Side-chain swaps in an antibody Fv against a DUF4286 protein

The target is a DUF4286 family protein from Lewinellaceae: MLIYNVTSKIDHRIHAEWLKWMERAYLPAVMETGTVERYQLTRLLGVDETDGPTYALLLTFNSRLVFNIYQEKHLLSNQKAIKDRWGDSVLSFPSMLDVVLKG

The starting Fv, with its heavy chain (HC) and light chain (LC) each numbered sequentially, is: VH: QVQLQQSGPRLVRPSQTLSLTCAISGDSISSKYNFWSWIRQSPSRGLEWLGRTFYLSKWDDDYAVSVKSRITVNPDTSRNQFTLQLNSVTPEDTALYYCARLNLDDEDSVDALDYWGQGTLVTVSS VL: QSALTQPASVSGSPGQSITISCTGTSSDVEDLNDASWYQQHPDKAPKVLLYEVSKRPSGVSSRFSGSKSGNTASLTISGLQAEDQADYHCSSFTTNVHYVFGGGTKLTVL

Computed backbone of the complex, before any changes:
Amino acid sequence: MLIYNVTSKIDHRIHAEWLKWMERAYLPAVMETGTVERYQLTRLLGVDETDGPTYALLLTFNSRLVFNIYQEKHLLSNQKAIKDRWGDSVLSFPSMLDVVLKG
Amino acid sequence: QVQLQQSGPRLVRPSQTLSLTCAISGDSISSKYNFWSWIRQSPSRGLEWLGRTFYLSKWDDDYAVSVKSRITVNPDTSRNQFTLQLNSVTPEDTALYYCARLNLDDEDSVDALDYWGQGTLVTVSS
Amino acid sequence: QSALTQPASVSGSPGQSITISCTGTSSDVEDLNDASWYQQHPDKAPKVLLYEVSKRPSGVSSRFSGSKSGNTASLTISGLQAEDQADYHCSSFTTNVHYVFGGGTKLTVL
């Protein structure tokens, strides 16, 4: 099981509209790919929010191979959708996490 | 238990289309995370993966670069089977053809080609 | 040639251990963490022996073991038996999630 995390800094001025767009447009499209088992959109606590809040979007995949299919077929278009709509008001940093234990 | 049963002609003339069918029992062709593949084997090239069809949210496919311009793999959900079409064949396409399944359903699945058809030797000759 | 290189043949006597190597030789094959091994007897379809380097499907003898070092995966057969005489193929997913096989290794049991 693999988690693809995208940590994003969100400009205060678009924060509320970005959350609505994530819920109503972006995440439904991500789930429509069929590759993502589940998502969690979380807000980082205890960090400097002077320039806007920070969120972590955690996409869970059944395996590295299923993630590789998402990456090959969907990742670039999904990244482009964010960049086209929000430009520099959303700054993102991806990471890949292997699930070594769960309870 | 999953079984893959192949059918199709064993002799094809050069420039014609090679067509093979793989019928599936014990599983559904449209089950998520099932990848339905064609592989061929010849003395000169060994085992060669040709391509696959699969359903995650829609039907999709992937083809090996060496055959991409000539190959189509089509699902037939009503008959629970999938087909190989290889156009414009030459004697170099003479091989033993297999269908096979890859299942990526969970962490405990065998991430390899776990069920294979019986094989169909196809000769391309005048 | 294939992106995975295997020796053309290996041999051993009953009771011995033998090892078959599989080396990635192309940028299309990265770390071989998904390496698989197939056994193929004459006139039979390949049968999976190992997946993800060292995992055995149910029903596969523990005499078959796998390992990896760098860009080389290895299949080891311990306690060699006459029935182990077969062709052995390694495989891996490519970086674009296609699939490739090694050239195959013929094992002769002496």

Every structure here is a prediction, and every outcome is inferred from those predictions rather than measured.

The first mutant is HC K32→R in CDR-H1, where lysine lies against target G34 and hydrogen-bonds to its backbone. The calculation has no preference, so the starting design remains the incumbent, the best so far and the parent of the next mutant. Arginine keeps the hydrogen bond, adds another to the backbone of target V36 and forms a salt bridge with E37. The cost of stripping water from these groups may offset the gain.

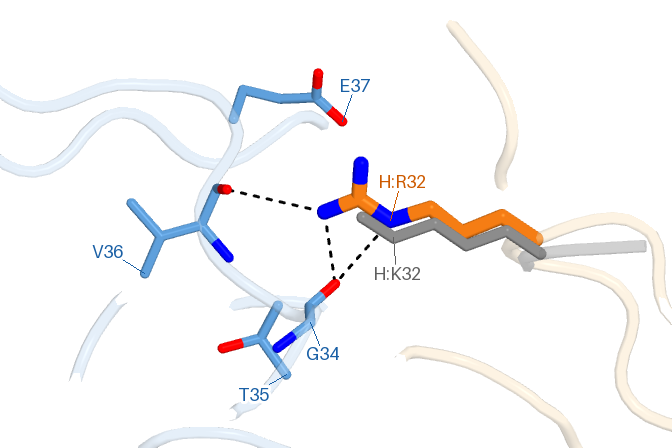
HC K32→R beside target G34, T35, V36 and E37, with the old side chain gray, the new one orange and the target residues blue. Throughout, dashed lines are the polar contacts of just the one model drawn; the description keeps to bonds found in a majority of the models.

HC L104→V is paired with LC D31→N. The CDR-H3 leucine rests on target L65 and V66, while the CDR-L1 aspartate has no steady partner. The pair is neither favored nor disfavored and is set aside. Valine touches target S63 and L65, HC F35 also reaches L65, and the asparagine stays unengaged. A smaller hydrophobic residue seems acceptable at HC 104.

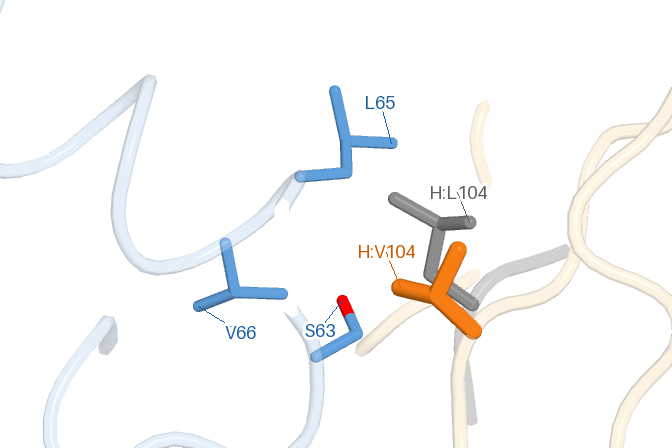
HC L104→V with target S63, L65 and V66.

The next mutant combines HC L56→F and HC D60→Q in CDR-H2 with LC F93→E in CDR-L3. The leucine touches target G34, the aspartate forms a salt bridge with K73, and the phenylalanine meets L65. This combination is strongly disfavored by the calculation. No reliable binding arrangement emerges, so the loss of charge opposite target K73 is only one possible cause.

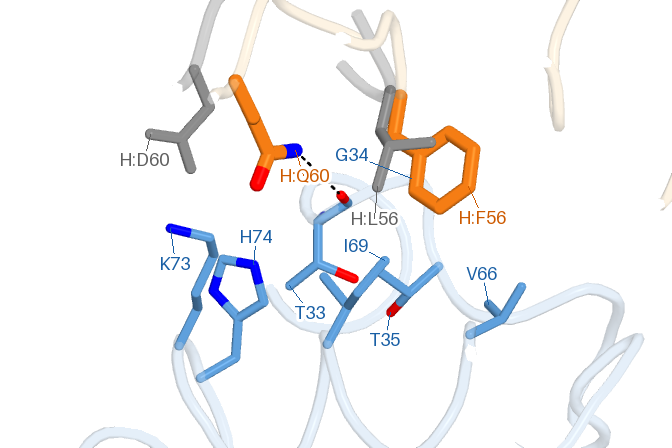
HC L56→F and HC D60→Q near target G34, I69 and K73.

LC V97→L lengthens a CDR-L3 side chain that sits against the target helix at N68 and I69. It is heavily disfavored. The Fv can no longer be placed with confidence, which leaves no contacts to explain the result, though leucine's shape may fit this spot poorly.

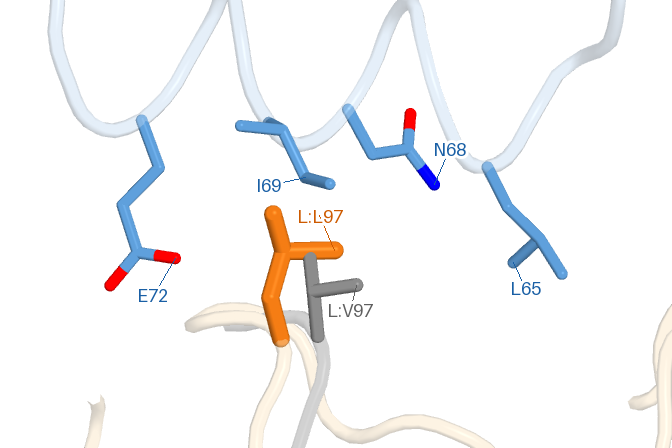
LC V97→L with target L65, N68, I69 and E72.

HC L104→F puts an aromatic ring where leucine meets target L65 and V66. The calculation disfavors the swap, and the modelled complex is uncertain. Since valine is tolerated here, the ring may be too bulky.

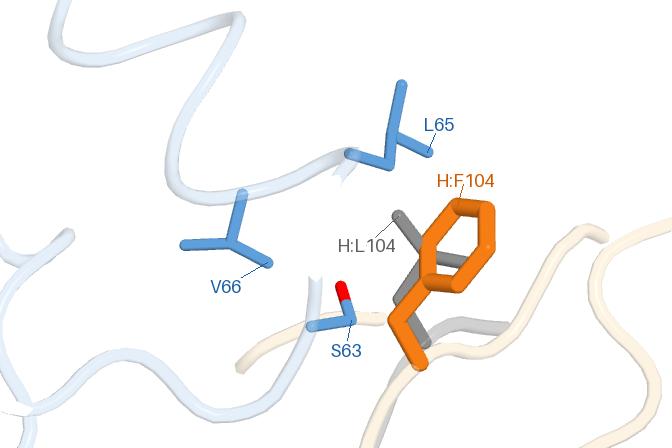
HC L104→F with target S63, L65 and V66.

In LC F93→D, a small acidic residue replaces the ring lying on target L65. The result is about even, and the incumbent stays. Aspartate still touches L65, which HC F35 now joins, while HC F54 and HC L56 settle on target I69. Closer heavy-chain packing may compensate for the missing ring.

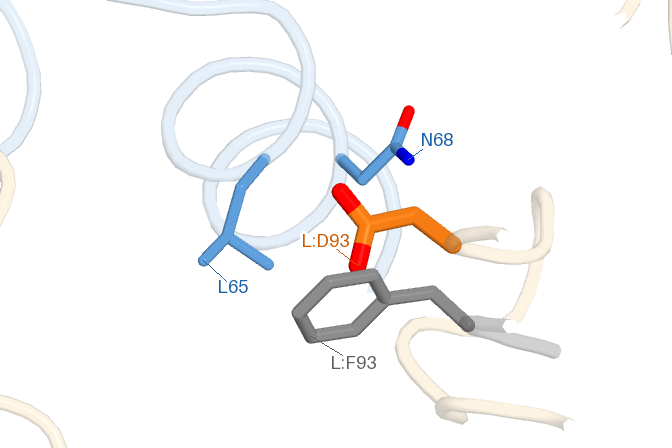
LC F93→D with target L65 and N68.

HC S57→H comes with LC F93→V. The CDR-H2 serine hydrogen-bonds to the backbone of target E32 and T33, and the phenylalanine contacts L65. The mutant is strongly disfavored and yields no dependable structure. Histidine may be unable to fit where the small hydroxyl meets the backbone, but the swaps cannot be judged separately.

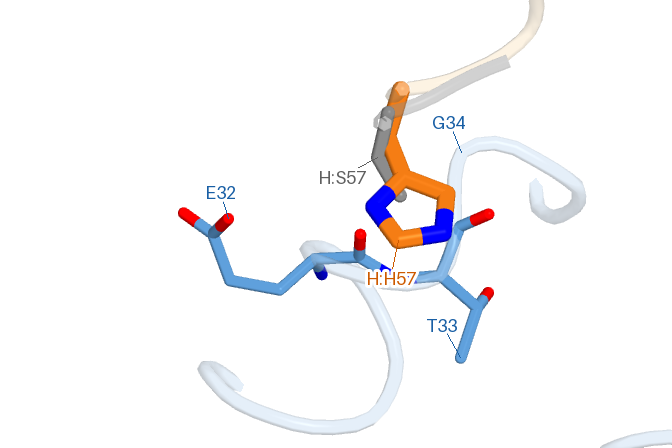
HC S57→H with target E32, T33 and G34.

HC F54→Y adds a hydroxyl to a CDR-H2 ring that only grazes target K73. This mutant is favored by the calculation and becomes the incumbent. Tyrosine hydrogen-bonds to K73, and HC Y33 gains packing against target E37. The hydroxyl probably helps by giving the lysine's amino group a partner while preserving the ring.

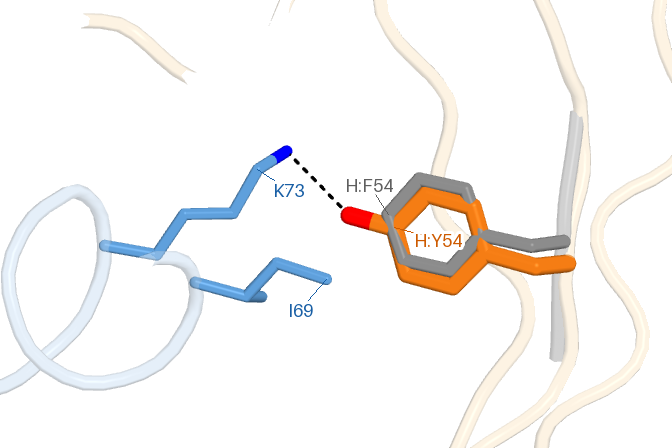
HC F54→Y with target I69 and K73.

HC Y33→G removes a CDR-H1 side chain that hydrogen-bonds to target E37 and lies across E37, N62 and V66. The swap is disfavored. Glycine makes no lasting contact, and neighboring HC K32 loses its hold on target G34. The tyrosine appears both to cover target surface and to position its loop.

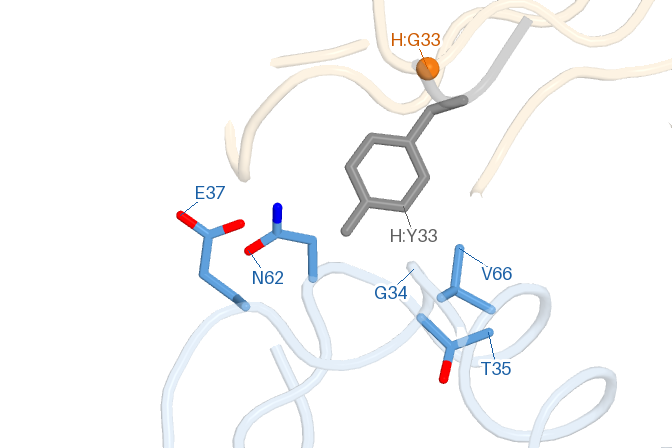
HC Y33→G near target G34, E37, N62 and V66.

Another mutant joins HC Y33→M, HC S57→T and LC V97→F. On the target, the tyrosine engages E37, N62 and V66, the serine the backbone of E32 and T33, and the valine N68 and I69. The calculation disfavors the set. Methionine keeps only V66, threonine bonds only to E32, phenylalanine rests on L65 and I69, and HC K32 releases target G34. Lost hydrogen bonds are a plausible cause. Because a defined complex survives with phenylalanine at LC 97, size alone is unlikely to explain the earlier leucine result.

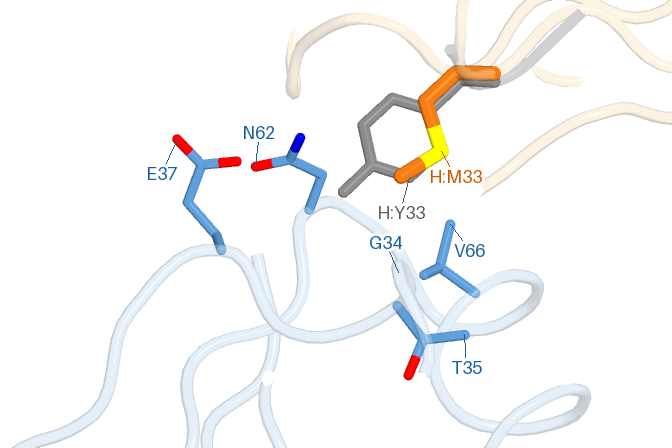
HC Y33→M near target G34, E37, N62 and V66.

HC Y33→D, HC F35→W and HC L104→H alter the same tyrosine, the CDR-H1 ring on target I69, and the leucine on L65 and V66. Together they are disfavored. Tryptophan covers target L65 and I69, histidine keeps the leucine's partners and hydrogen-bonds to S63, and LC N96 reaches target E72. The aspartate, however, finds no partner, and the links from HC K32 to target G34 and from HC S57 to target T33 disappear. These losses may outweigh the gains, and an acid probably sits poorly near target E37.

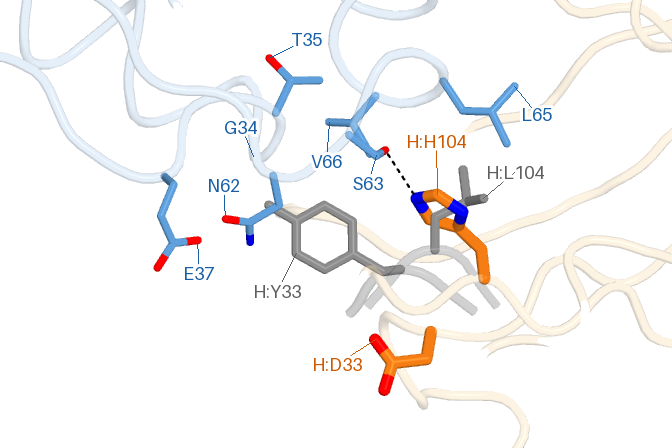
HC L104→H and HC Y33→D near target E37, S63, L65 and V66.

LC F93→D returns, again replacing the ring on target L65, now with HC Y54 present. Here the calculation favors it, and it is carried forward. Aspartate merely brushes L65, and the backbone bond from HC D105 to target N62 is lost, but HC F35 closes on target L65 while HC Y54 and HC L56 meet target I69. Similar repacking brought no advantage with HC F54, which suggests that the swap's value depends on the tyrosine.

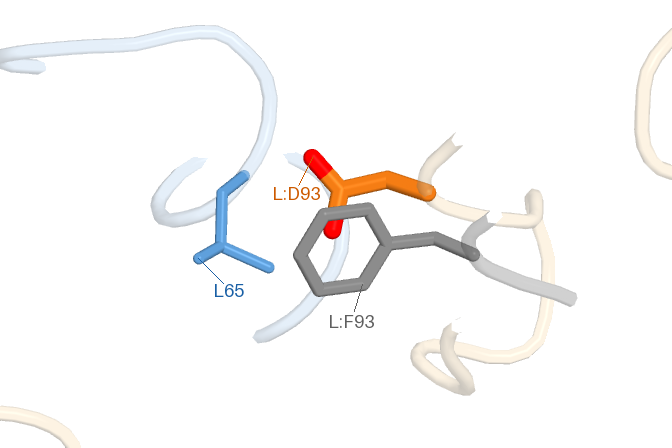
LC F93→D with target L65.

Next come HC L56→I, HC D60→I and HC D105→P. The leucine spans target G34 and I69, HC D60 pairs with target K73, and HC D105 in CDR-H3 skims target N62. The mutant is disfavored by a wide margin. HC I56 touches target G34 and T35, leaving I69, while proline stays marginal and HC Y33 trades target N62 for a backbone bond to G34. Target K73 scarcely meets HC I60 and loses its hydrogen bonds to HC Y54 and the HC D61 backbone. Disruption of this polar cluster is a likely contributor.

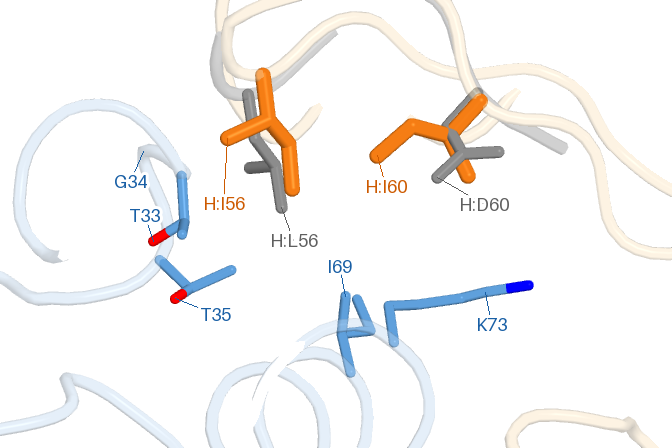
HC L56→I and HC D60→I near target G34, T35, I69 and K73.

LC T94→N changes a CDR-L3 residue in faint contact with target N68. The calculation is indifferent, and the swap is not kept. Asparagine hydrogen-bonds to N68 and touches target R64, which gains a salt bridge from LC E30, and HC L102 reaches target L65. Against this, LC V97 leaves target N68, I69 and E72, and HC D62 approaches the like charge of target E72. Gains and losses seem to cancel.

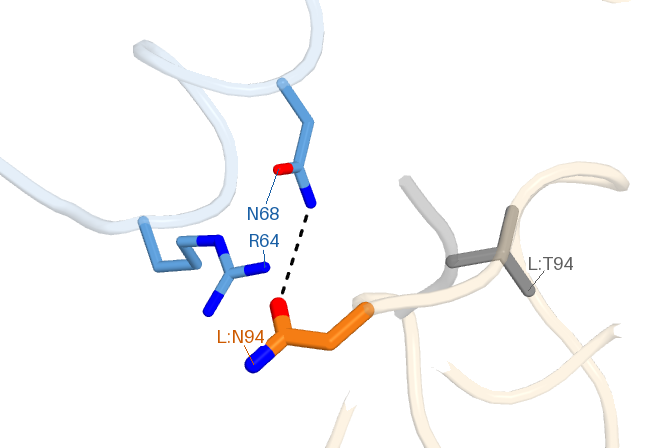
LC T94→N with target R64 and N68, the old binder superimposed on the new pose.

HC Y55→H in CDR-H2 accompanies HC L104→V and HC D111→K in CDR-H3. Of the old residues, only the leucine steadily engages the target, touching L65 and bonding through its backbone to N62. Favored by the calculation, this mutant takes over as incumbent. Valine retains the backbone bond, valine and lysine both meet target S63, and histidine has no steady contact. HC F35 gains target V66, while HC R52 and HC L102 gain target L65. A closer fit around the helix may be responsible, though no single swap can be credited.

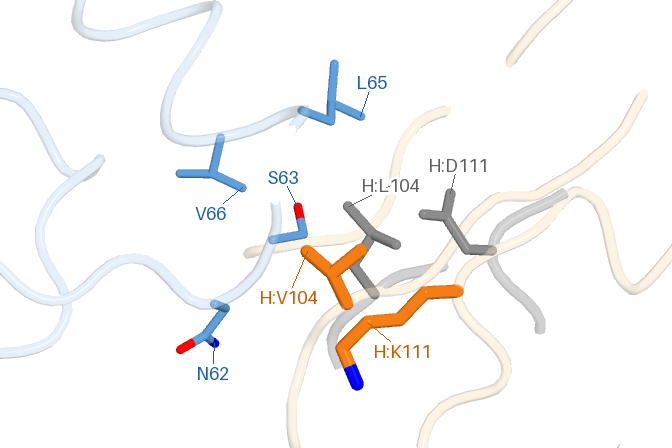
HC L104→V and HC D111→K with target N62, S63, L65 and V66.

HC S31→R is combined with HC D105→A. The CDR-H1 serine has no stable target contact, and the aspartate bonds to target N62 through its backbone. The calculation favors the pair, and both swaps are kept. Alanine preserves that bond, arginine finds no steady partner, and HC L102 leaves target L65. The contacts do not explain the improvement.

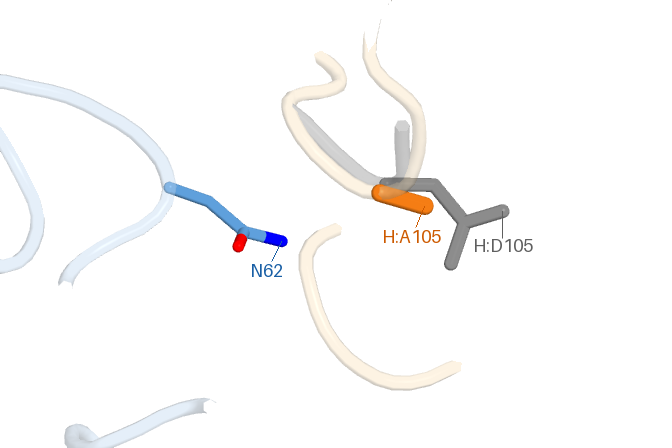
HC D105→A with target N62.

This last incumbent is the best design overall and is strongly favored over the start. It carries HC S31→R, F54→Y, Y55→H, L104→V, D105→A and D111→K, together with LC F93→D.

Its sequence is: VH: QVQLQQSGPRLVRPSQTLSLTCAISGDSISRKYNFWSWIRQSPSRGLEWLGRTYHLSKWDDDYAVSVKSRITVNPDTSRNQFTLQLNSVTPEDTALYYCARLNVADEDSVKALDYWGQGTLVTVSS VL: QSALTQPASVSGSPGQSITISCTGTSSDVEDLNDASWYQQHPDKAPKVLLYEVSKRPSGVSSRFSGSKSGNTASLTISGLQAEDQADYHCSSDTTNVHYVFGGGTKLTVL

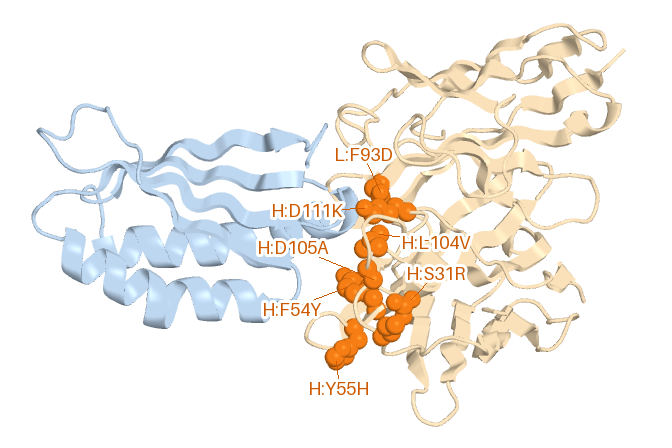
The final complex, with the target pale blue, the binder pale orange and the side chains that differ from the start as orange spheres.

The predictions favor a binder that covers the target's hydrophobic helix face at L65, V66 and I69 and satisfies the polar groups around it. In the confidently modelled final complex, HC Y33, F35, R52, Y54 and L56 supply that cover with LC D93 and V97. Tyrosine suits HC 33 and HC 54, where the ring packs and the hydroxyl can reach target E37 or K73. Acids at HC 60 and HC 62 also pair with target K73, while lysine or arginine at HC 32 and a small serine at HC 57 hold the target backbone from E32 to G34. Further salt bridges, not tested in isolation, join LC E30 and LC D31 to target R64 and HC E107 to target K102.

Compact residues serve at HC 104 and HC 105, whose backbones bond to target N62, and aspartate is preferred to phenylalanine at LC 93 once HC Y54 is present. The predictions argue against removing the HC 33 tyrosine, placing phenylalanine at HC 104 or placing leucine at LC 97. On the weaker evidence of combined swaps, they also discourage enlarging HC S57 or neutralizing HC D60.